# Side-chain chemistry at an antibody interface with ribosomal protein uL23

A site that combines hydrophobic side chains, charges of both signs and an exposed chain end poses a mixed chemical problem: a binder must cover nonpolar surface while replacing the hydrogen bonds that polar groups make with water. Here that site belongs to the bacterial large ribosomal subunit protein uL23, and the binder is an antibody Fv.

Target sequence: MNRPVSEVLVAPVLSEKSVTMKDTQNRYTFKVCSAANKVDIKKAVETLFKVKVDKVRTMNFMGKMHKVGRYEGRRSDWKKAVVTVKAGQKIDLTDLPK

Starting heavy and light variable domains: VH: EVQLVESGGGLVQPGGSLRLSCAASGYTFIFYSMNWVRQAPGKGLEWVGDIIALIGRTNYNQNFKDRFTISRDKSKNTAYLQMNSLRAEDTAVYYCARGELYFSGTQTLDYWGQGTLVTVSS VL: DIQMTQSPSSLSASVGDRVTITCRASESLSEDLIHGLNWFQQKPGKAPKLLIYSVSKLQSGVPSRFSGSGSGTDFTLTISSLQPEDFATYYCHQGSIDSNAFGQGTKVEIK

Co-folded model of the target and the binder:
């Protein structure tokens, strides 16, 4: 499926934990669209960063339930991905604007 | 609102140099490419080159690769076109255009700046 | 590198006419590369505006009288009923991160 890279990758995640995984395990964390699957995420990262992705792990988060009167609605789901890049290749995320 | 604003154009003598800027706003700069496209008076569009904003990888039209250099500053959401050894035939309006990148490696130039005029004349 | 050859270089037409502009790639576009086939409109003194991307997909805000088609080496932009605001120059474009080529342009003039 030929999709825009920008519809899959939402933002890098730059926490102390994610930076440690980057530095020690060559693993990079991104917030991704909830509809994105592992294949989409792999392709988007490989296309944008010109690297080979060995593994993608996702963590799905369901949107919180929101009640309006006697009706219930659901906020948007969201997802994180941890992407393992081939040994010897790196992605530089350290100087990104917010 | 995606906005691209070129600046730095002007009159320059043959053999001179000029640096153009393209300031981007309203989107996540690093997930796109930035393209420079020029148009000589009364002529068609000519692609100069591009840069992948995050990694700084550039590609050039062969006609320009020895004289023109594309760069960017991620912290300022700005791309640059350094033009050296300018000739009369480099007289043109220079546009920047955002490239939406697709999985296949293709791109579309979906937003353009207003252009900045470069005149190379004695 | 892929080169794009556009025809005609200019044409004259009346409001309401059906206008067809063609673009030929120097080699057959692969399934991946064909998605980088785009069309632009440019009015005098203005920046180009994206009309059609991925051969046939209409950019947001572009009237439905514009359509694109094609495969292999041959691609077409069609304006089903020309309006006064459609008098402009049109460019095809094959875009990839590694290489970008524009056709030489087609000027559409009022008859």
């Amino acid at each position: 499926m030929n999709r825009p890279v920008s519809e899959v990758l939402v933002a890098p995640v730059l926490s102390e934990k994610s930076v440690t995984m980057k530095d020690t395990q060559n693993r990079y964390t991104f917030k991704v669209c909830s509809a994105a699957n592992k294949v989409d995420i792999k392709k988007a990262v490989e296309t944008l960063f010109k690297v080979k992705v060995d593994k993608v792990r996702t963590m799905n988060f369901m949107g919180k339930m929101h009640k309006v009167g006697r009706y219930e609605g659901r906020r948007s789901d969201w997802k994180k991905a941890v992407v393992t890049v081939k040994a010897g290749q790196k992605i530089d995320l350290t100087d990104l604007p917010k | 609102e995606v906005q691209l604003v070129e600046s730095g154009g002007g009159l320059v003598q043959p053999g001179g140099s000029l640096r153009l800027s393209c300031a981007a706003s309203g989107y996540t700069f690093i997930f796109y490419s930035m393209n420079w496209v020029r148009q000589a008076p009364g002529k068609g569009l000519e692609w100069v080159g591009d840069i992948i904003a995050l990694i700084g990888r550039t590609n050039y039209n062969q006609n320009f690769k020895d004289r023109f250099t594309i760069s960017r500053d991620k912290s300022k959401n700005t791309a640059y076109l350094q033009m050296n050894s300018l000739r009369a035939e480099d007289t043109a309006v220079y546009y920047c255009a955002r490239g939406e990148l697709y999985f296949s490696g293709t791109q579309t130039l979906d937003y353009w700046g207003q252009g900045t005029l470069v005149t190379v004349s004695s | 590198d892929i080169q794009m050859t556009q025809s005609p270089s200019s044409l004259s037409a009346s409001v309401g006419d059906r206008v067809t502009i063609t673009c030929r790639a120097s080699e057959s576009l692969s399934e991946d590369l064909i998605h980088g086939l785009n069309w632009f409109q440019q009015k005098p003194g203005k920046a180009p505006k994206l009309l059609i991307y991925s051969v046939s997909k209409l950019q947001s805000g572009v009237p439905s009288r514009f359509s694109g088609s094609g495969s292999g080496t041959d691609f077409t932009l069609t304006i089903s009923s020309l309006q006064p605001e459609d008098f402009a120059t049109y460019y095809c474009h094959q875009g990839s991160i590694d290489s970008n080529a524009f056709g030489q342009g087609t000027k559409v003039e009022i008859k």

All structures and binding outcomes below are computed predictions, not measurements. Numbering runs sequentially along each chain, without an antibody numbering scheme. Binder residues are marked heavy or light, and unmarked residues belong to the target.

## Heavy CDR-H2 and the loops around it

Following heavy I52R/I55R, the binder is predicted to bind much less tightly than the starting design. The two isoleucines originally rest against target L48 and F49, respectively. The mutant cannot be placed reliably, so its contacts are unknown, but long, charged arginines are plausibly ill suited to this hydrophobic end of a helix.

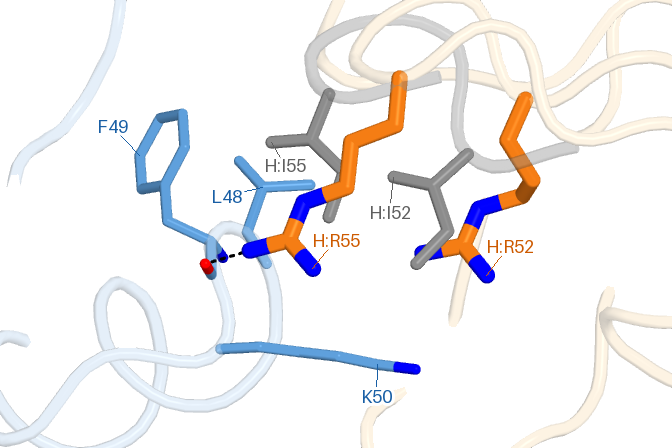
Heavy I52R/I55R beside target L48, F49 and K50, with old side chains gray, new ones orange and target residues blue. Only one of the repeated predictions is pictured each time, with dashes for its possible hydrogen bonds; the description keeps to bonds found in a majority of the models.

Next to the starting design, the heavy S104E/light I97L mutant is expected to bind far worse. Heavy S104 hydrogen-bonds to target N2 through both backbone and side chain, whereas light I97 only grazes K50. No dependable complex emerges. Glutamate may disrupt the bonding to N2, although the effects of the two swaps cannot be separated.

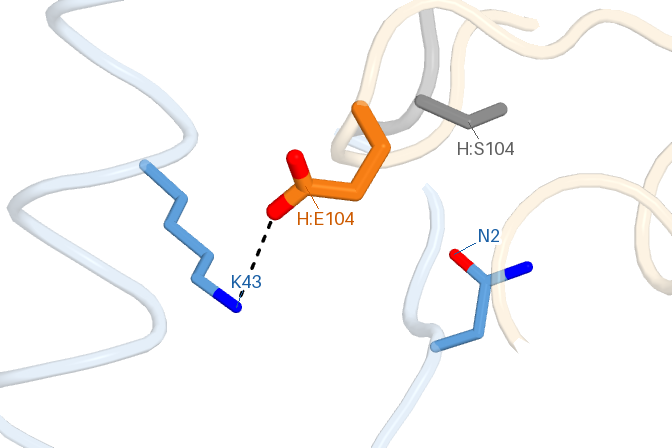
Heavy S104E with target N2 and K43.

Introduced into this binder, heavy I30N/light L33D is a predicted improvement, and it becomes the best design so far. Heavy I30 lies against target L96, while the asparagine merely brushes L96 and P97. Light position 33 has no stable target contact before or after, so the contacts do not explain the gain.

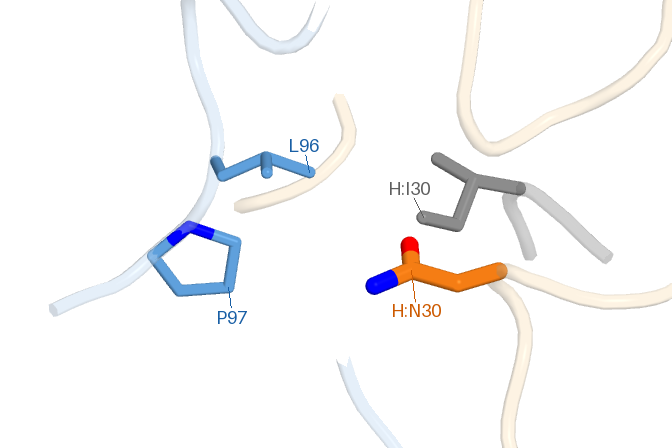
Heavy I30N near target L96 and P97.

## CDR-H3 between the target's N-terminus and helix

The next mutant modeled is heavy F103H, and it appears to impair binding. The phenylalanine sits among target R3, V5, V8, D40, K43 and A44. Histidine adds hydrogen bonds to D40 and the backbone of M1 and R3, but gives up V5, V8 and the backbone bonds to N2 and T47. Heavy F31 also leaves L9, V10 and A11. The new polar contacts apparently fail to repay these losses.

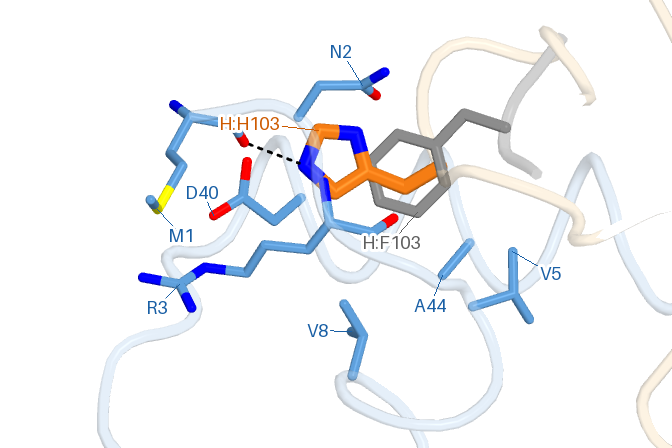
Heavy F103H among target M1, R3, V5, V8 and D40.

If heavy I55F/E100V is introduced, binding is expected to weaken. Heavy F55 keeps the contact with target F49 and reaches L48. Heavy V100 still touches P4 but cannot make the glutamate's hydrogen bond to S6, and heavy L101 stops packing against V5. The missing bond is a plausible cause, though the larger ring may contribute.

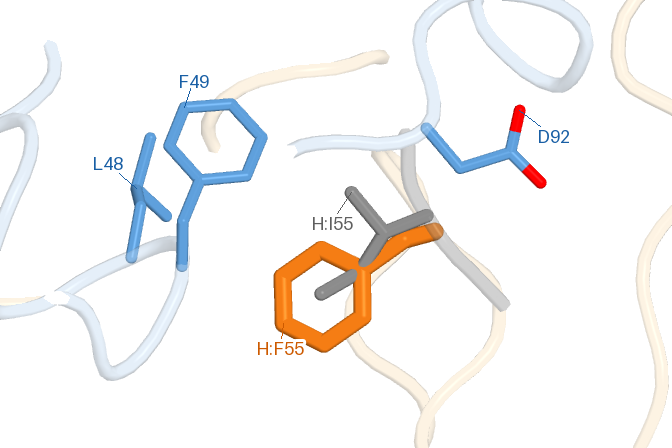
Heavy I55F with target L48, F49 and D92.

As a result of heavy Y32V/G105W, much predicted affinity is lost. Heavy Y32 packs against and hydrogen-bonds to target S6, whereas valine makes no lasting contact. Tryptophan presses on T47 and K50, where glycine only skimmed T47. Either uncovering S6 or adding bulk to a flexible point in the loop could be responsible.

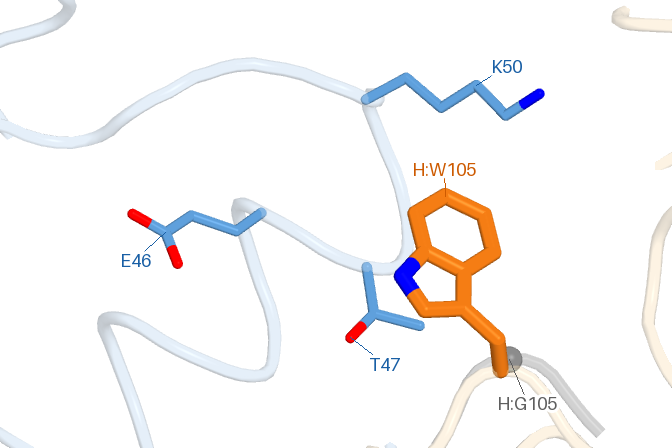
Heavy G105W beside target E46, T47 and K50.

Following heavy F103T/light I34G, the binder is predicted to bind more tightly, and both swaps are carried forward. Threonine preserves the phenylalanine's backbone bonds to target N2, R3 and T47, and its hydroxyl adds bonds to the backbone of M1 and R3. It still packs against R3, K43 and A44, while heavy S104 and heavy T106 gain contacts with N2. A small polar residue may let the loop fit the N-terminus more closely. Light position 34 makes no steady contact, but an indirect contribution remains possible.

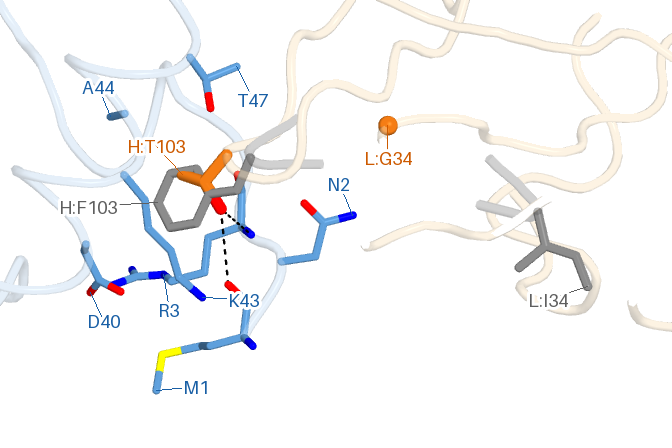
Heavy F103T/light I34G with target M1, N2, R3, K43, A44 and T47.

Next to the best design so far, the heavy R57L/T103D mutant is modeled as binding far worse. Leucine removes a positive charge near target K50 but forfeits the arginine's hydrogen bond to the L48 backbone. Aspartate loses the bonds to M1, N2 and T47 and brings a negative charge close to D40. Repulsion and lost bonds probably both matter.

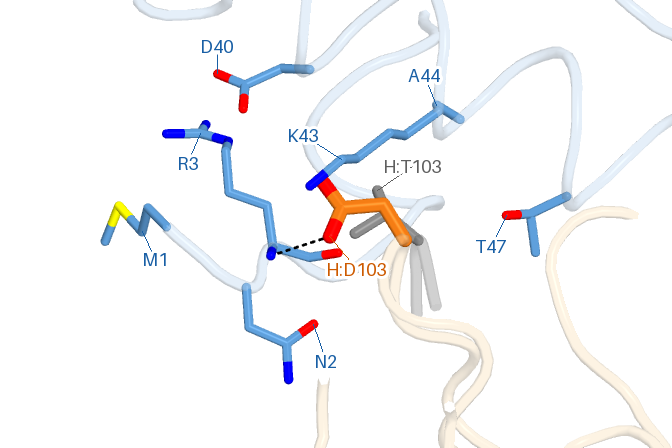
Heavy T103D among target M1, N2, R3, D40, K43 and T47.

Heavy N30M/T103E is a large predicted setback for binding. Methionine touches target P97, as the asparagine now does. Glutamate retains the backbone bonds of heavy T103 but lacks its side-chain bonds to M1 and R3, and again lies near D40. Neither acid is tested alone, yet the shared result suggests that negative charge is unwelcome here.

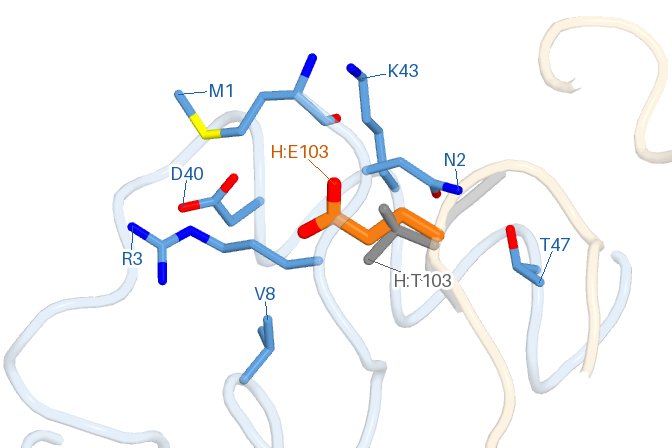
Heavy T103E among target M1, R3, D40 and K43.

## The heavy loops along the target's N-terminal segment

What is modeled next is heavy L101F, which appears to impair binding severely. Leucine packs against target V5 and pairs with it backbone to backbone. With phenylalanine the binder shifts, leaving the ring only glancing contacts with A11 and K31. Heavy Y32 loses its bond to S6 and heavy L54 leaves F49, suggesting that the ring is hard to accommodate in the original arrangement.

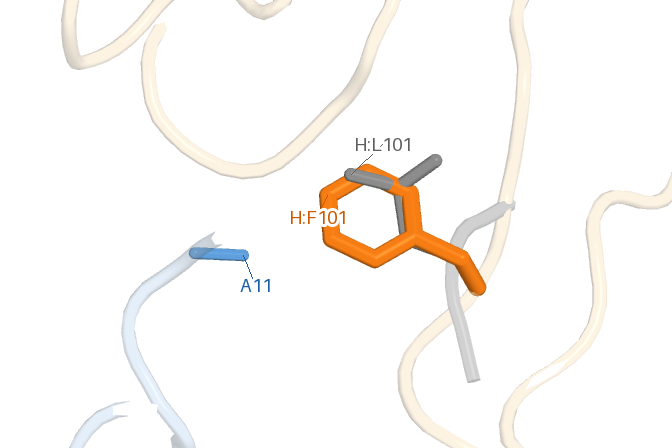
Heavy L101F near target A11, with the old binder superimposed on the new pose.

If heavy E100K is introduced, predicted binding weakens. Lysine maintains the contact with target P4 but not the hydrogen bond to S6. The bonds from heavy Y32 to S6 and from heavy R57 to the L48 backbone also disappear. As with valine, the likely shortcoming is that lysine cannot accept a hydrogen bond from the serine.

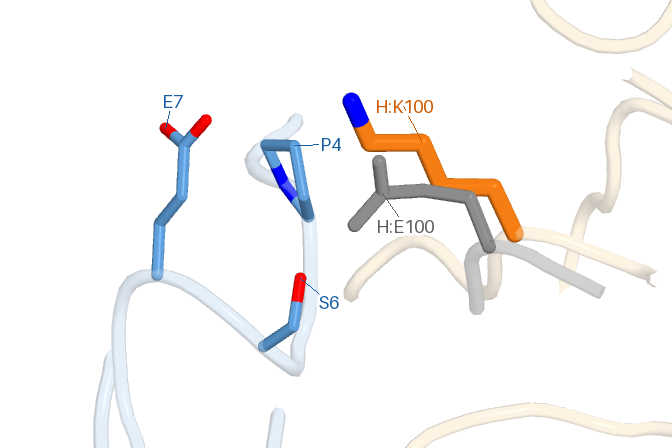
Heavy E100K beside target P4, S6 and E7.

As a result of heavy R57F/L101Y, computed affinity drops sharply. Heavy F57 lies against target K50 without the arginine's bond to L48. Tyrosine keeps both kinds of contact with V5 and reaches T47, while heavy F31 loses A11 and heavy I52 loses L48. An aromatic ring at heavy position 101 may again disturb its neighbors, though either swap could carry the penalty.

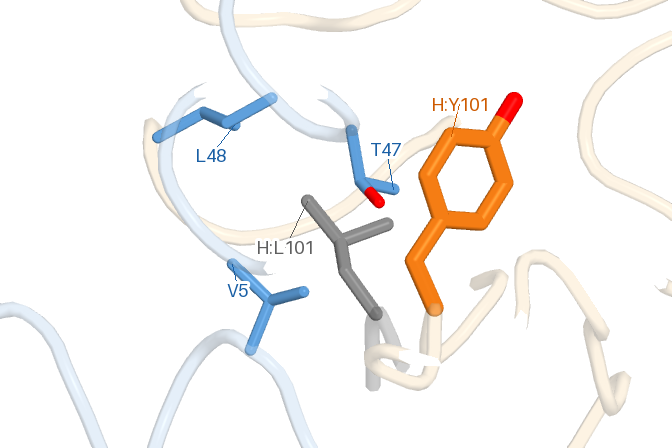
Heavy L101Y with target V5, T47 and L48.

Following heavy F29A, the binder is expected to bind more tightly, making this the best design so far. Neither side chain holds a steady contact with the target, so the effect is probably indirect. Heavy N30 gains a hydrogen bond to the V10 backbone and light I97 settles against T47 and L48, although heavy L101 no longer packs against V5. Removing the ring may allow CDR-H1 to reseat.

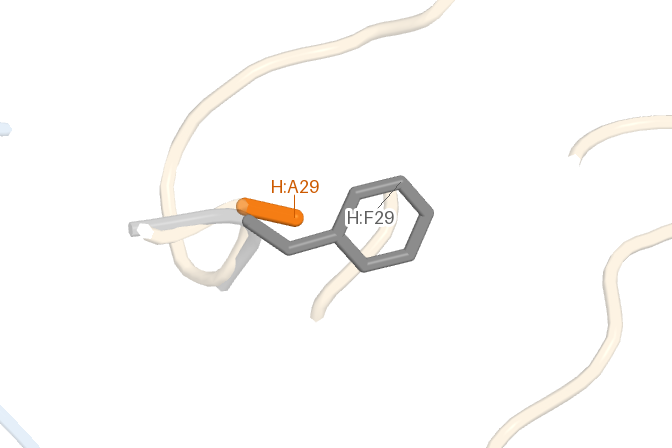
Heavy F29A, with no target residue near enough to be drawn.

Next to the best design so far, the heavy R57Q/Y102I mutant is predicted to bind far worse. Glutamine, like leucine and phenylalanine before it, touches target K50 but misses the L48 backbone. Isoleucine covers N2, R3 and P4 as tyrosine does, yet heavy T103 loses bonds to M1 and N2, and heavy S104 loses its backbone bond to N2. The tyrosine may help position these neighbors.

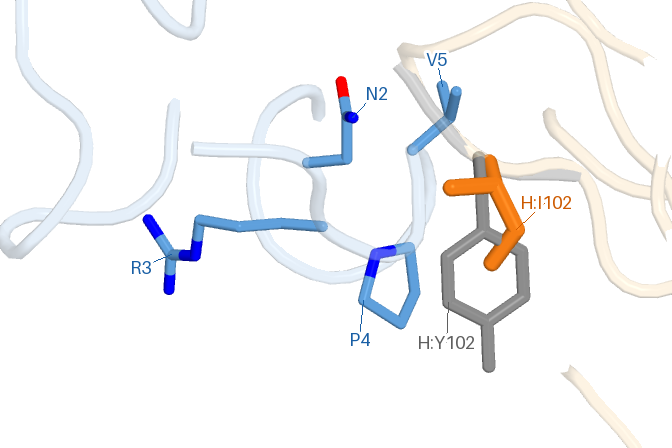
Heavy Y102I along target N2, R3, P4 and V5.

Introduced into this binder, heavy Y32F is a roughly neutral change for predicted binding and is not retained. The ring still rests on target S6, although its hydrogen bond is gone, as is the one from heavy N30 to V10. Both bonds therefore seem dispensable, and ring packing may be what the earlier valine lacked.

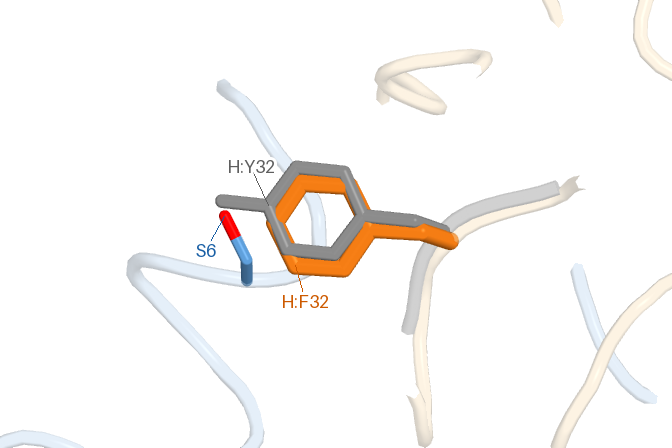
Heavy Y32F beside target S6.

The mutant modeled in this case is heavy L54Y/L101P, and it appears to impair binding greatly. Heavy L54 sits among target P12, F49 and L96, and heavy L101 pairs with the V5 backbone. The mutant has no trustworthy placement. Proline lacks an amide hydrogen and restricts the backbone, while tyrosine may overfill the hydrophobic patch, but both explanations are conjecture.

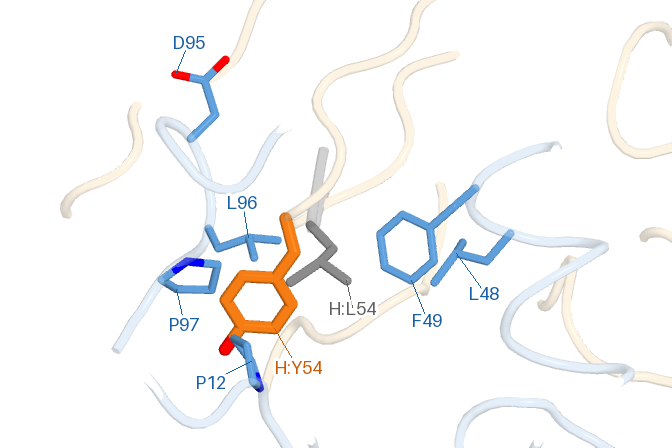
Heavy L54Y near target P12, F49 and L96, with the mutant superimposed on the earlier design's pose.

If heavy Y32F/E100Y is introduced, binding is predicted to weaken. Because heavy Y32F alone is about neutral, the loss points to heavy E100Y, at least in this combination. The new tyrosine keeps the contact with target P4 but hydrogen-bonds to E7 instead of S6. Heavy F32 only packs against S6, so neither position now bonds to the serine.

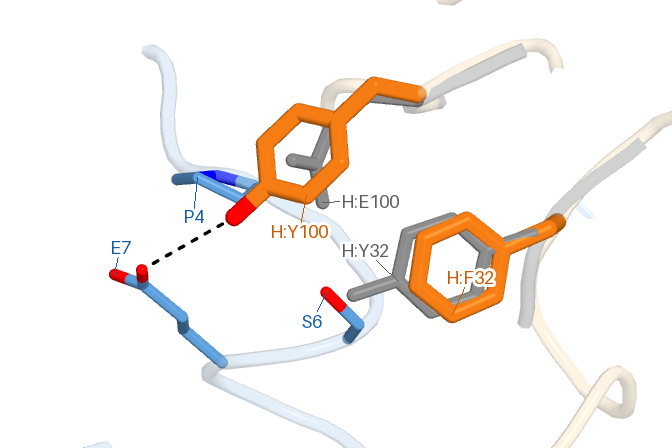
Heavy Y32F/E100Y with target P4, S6 and E7.

As a result of heavy Y102N/light E31H, modeled affinity is lost. Where tyrosine spans target N2, R3 and P4, asparagine touches only R3. Histidine gives up the hydrogen bond from light E31 to N2, and heavy T103 loses its bond to M1 while gaining one to N2. Both swaps plausibly loosen the hold on the N-terminus.

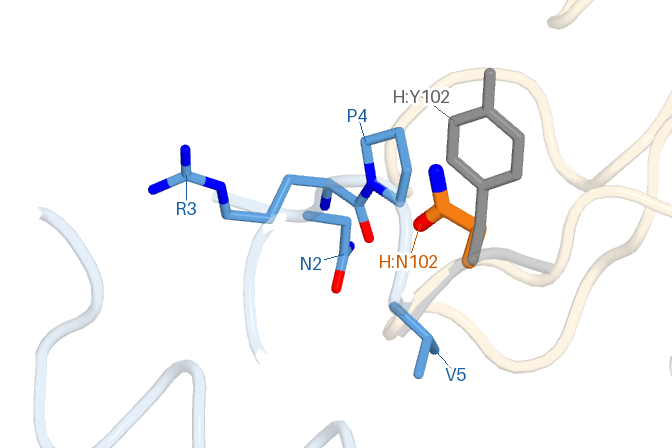
Heavy Y102N along target N2, R3, P4 and V5.

## The interface as a whole

The best design overall carries heavy F29A/I30N/F103T and light L33D/I34G, and it is predicted to bind far better than the start. Of these swaps, only heavy F29A is tested alone.

Final sequences: VH: EVQLVESGGGLVQPGGSLRLSCAASGYTANFYSMNWVRQAPGKGLEWVGDIIALIGRTNYNQNFKDRFTISRDKSKNTAYLQMNSLRAEDTAVYYCARGELYTSGTQTLDYWGQGTLVTVSS VL: DIQMTQSPSSLSASVGDRVTITCRASESLSEDDGHGLNWFQQKPGKAPKLLIYSVSKLQSGVPSRFSGSGSGTDFTLTISSLQPEDFATYYCHQGSIDSNAFGQGTKVEIK

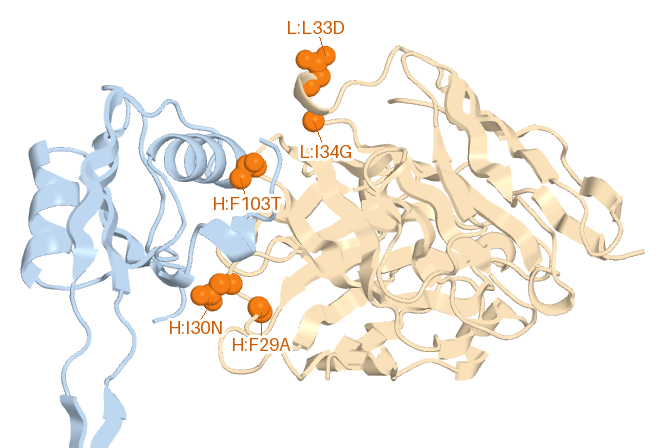
The whole final complex, with the target pale blue, the binder pale orange and side chains that differ from the start as orange spheres.

The predictions favor a CDR-H3 that follows the target's N-terminus closely, with backbone pairing from heavy L101 to V5 and from heavy T103 to R3. They favor glutamate at heavy position 100 to bond with S6, leucine at heavy 101, a broad ring at heavy 102 across N2 to P4, and a small, neutral hydroxyl side chain at heavy 103. Heavy S104, heavy T106 and light E31 supply polar partners for N2. Heavy position 32 appears to need a ring against S6, with the hydroxyl optional.

On the hydrophobic surface, the favored design places heavy F31 against V5, L9 to A11 and L48, aliphatic heavy L54 and heavy I55 against F49, and light I97 against T47 and L48. Heavy R57 bonds to the L48 backbone despite the nearby charge of K50, which forms a salt bridge with light D98. Behind the contact surface, alanine is preferred to phenylalanine at heavy position 29.

The predictions disfavor aromatic residues or proline at heavy 101, histidine or acids at heavy 103, arginines facing L48 and F49, and swaps that remove the hydrogen bonds of heavy E100 or heavy R57. These cautions are firmest for heavy L101F, heavy F103H and heavy E100K, since the others rest on paired swaps.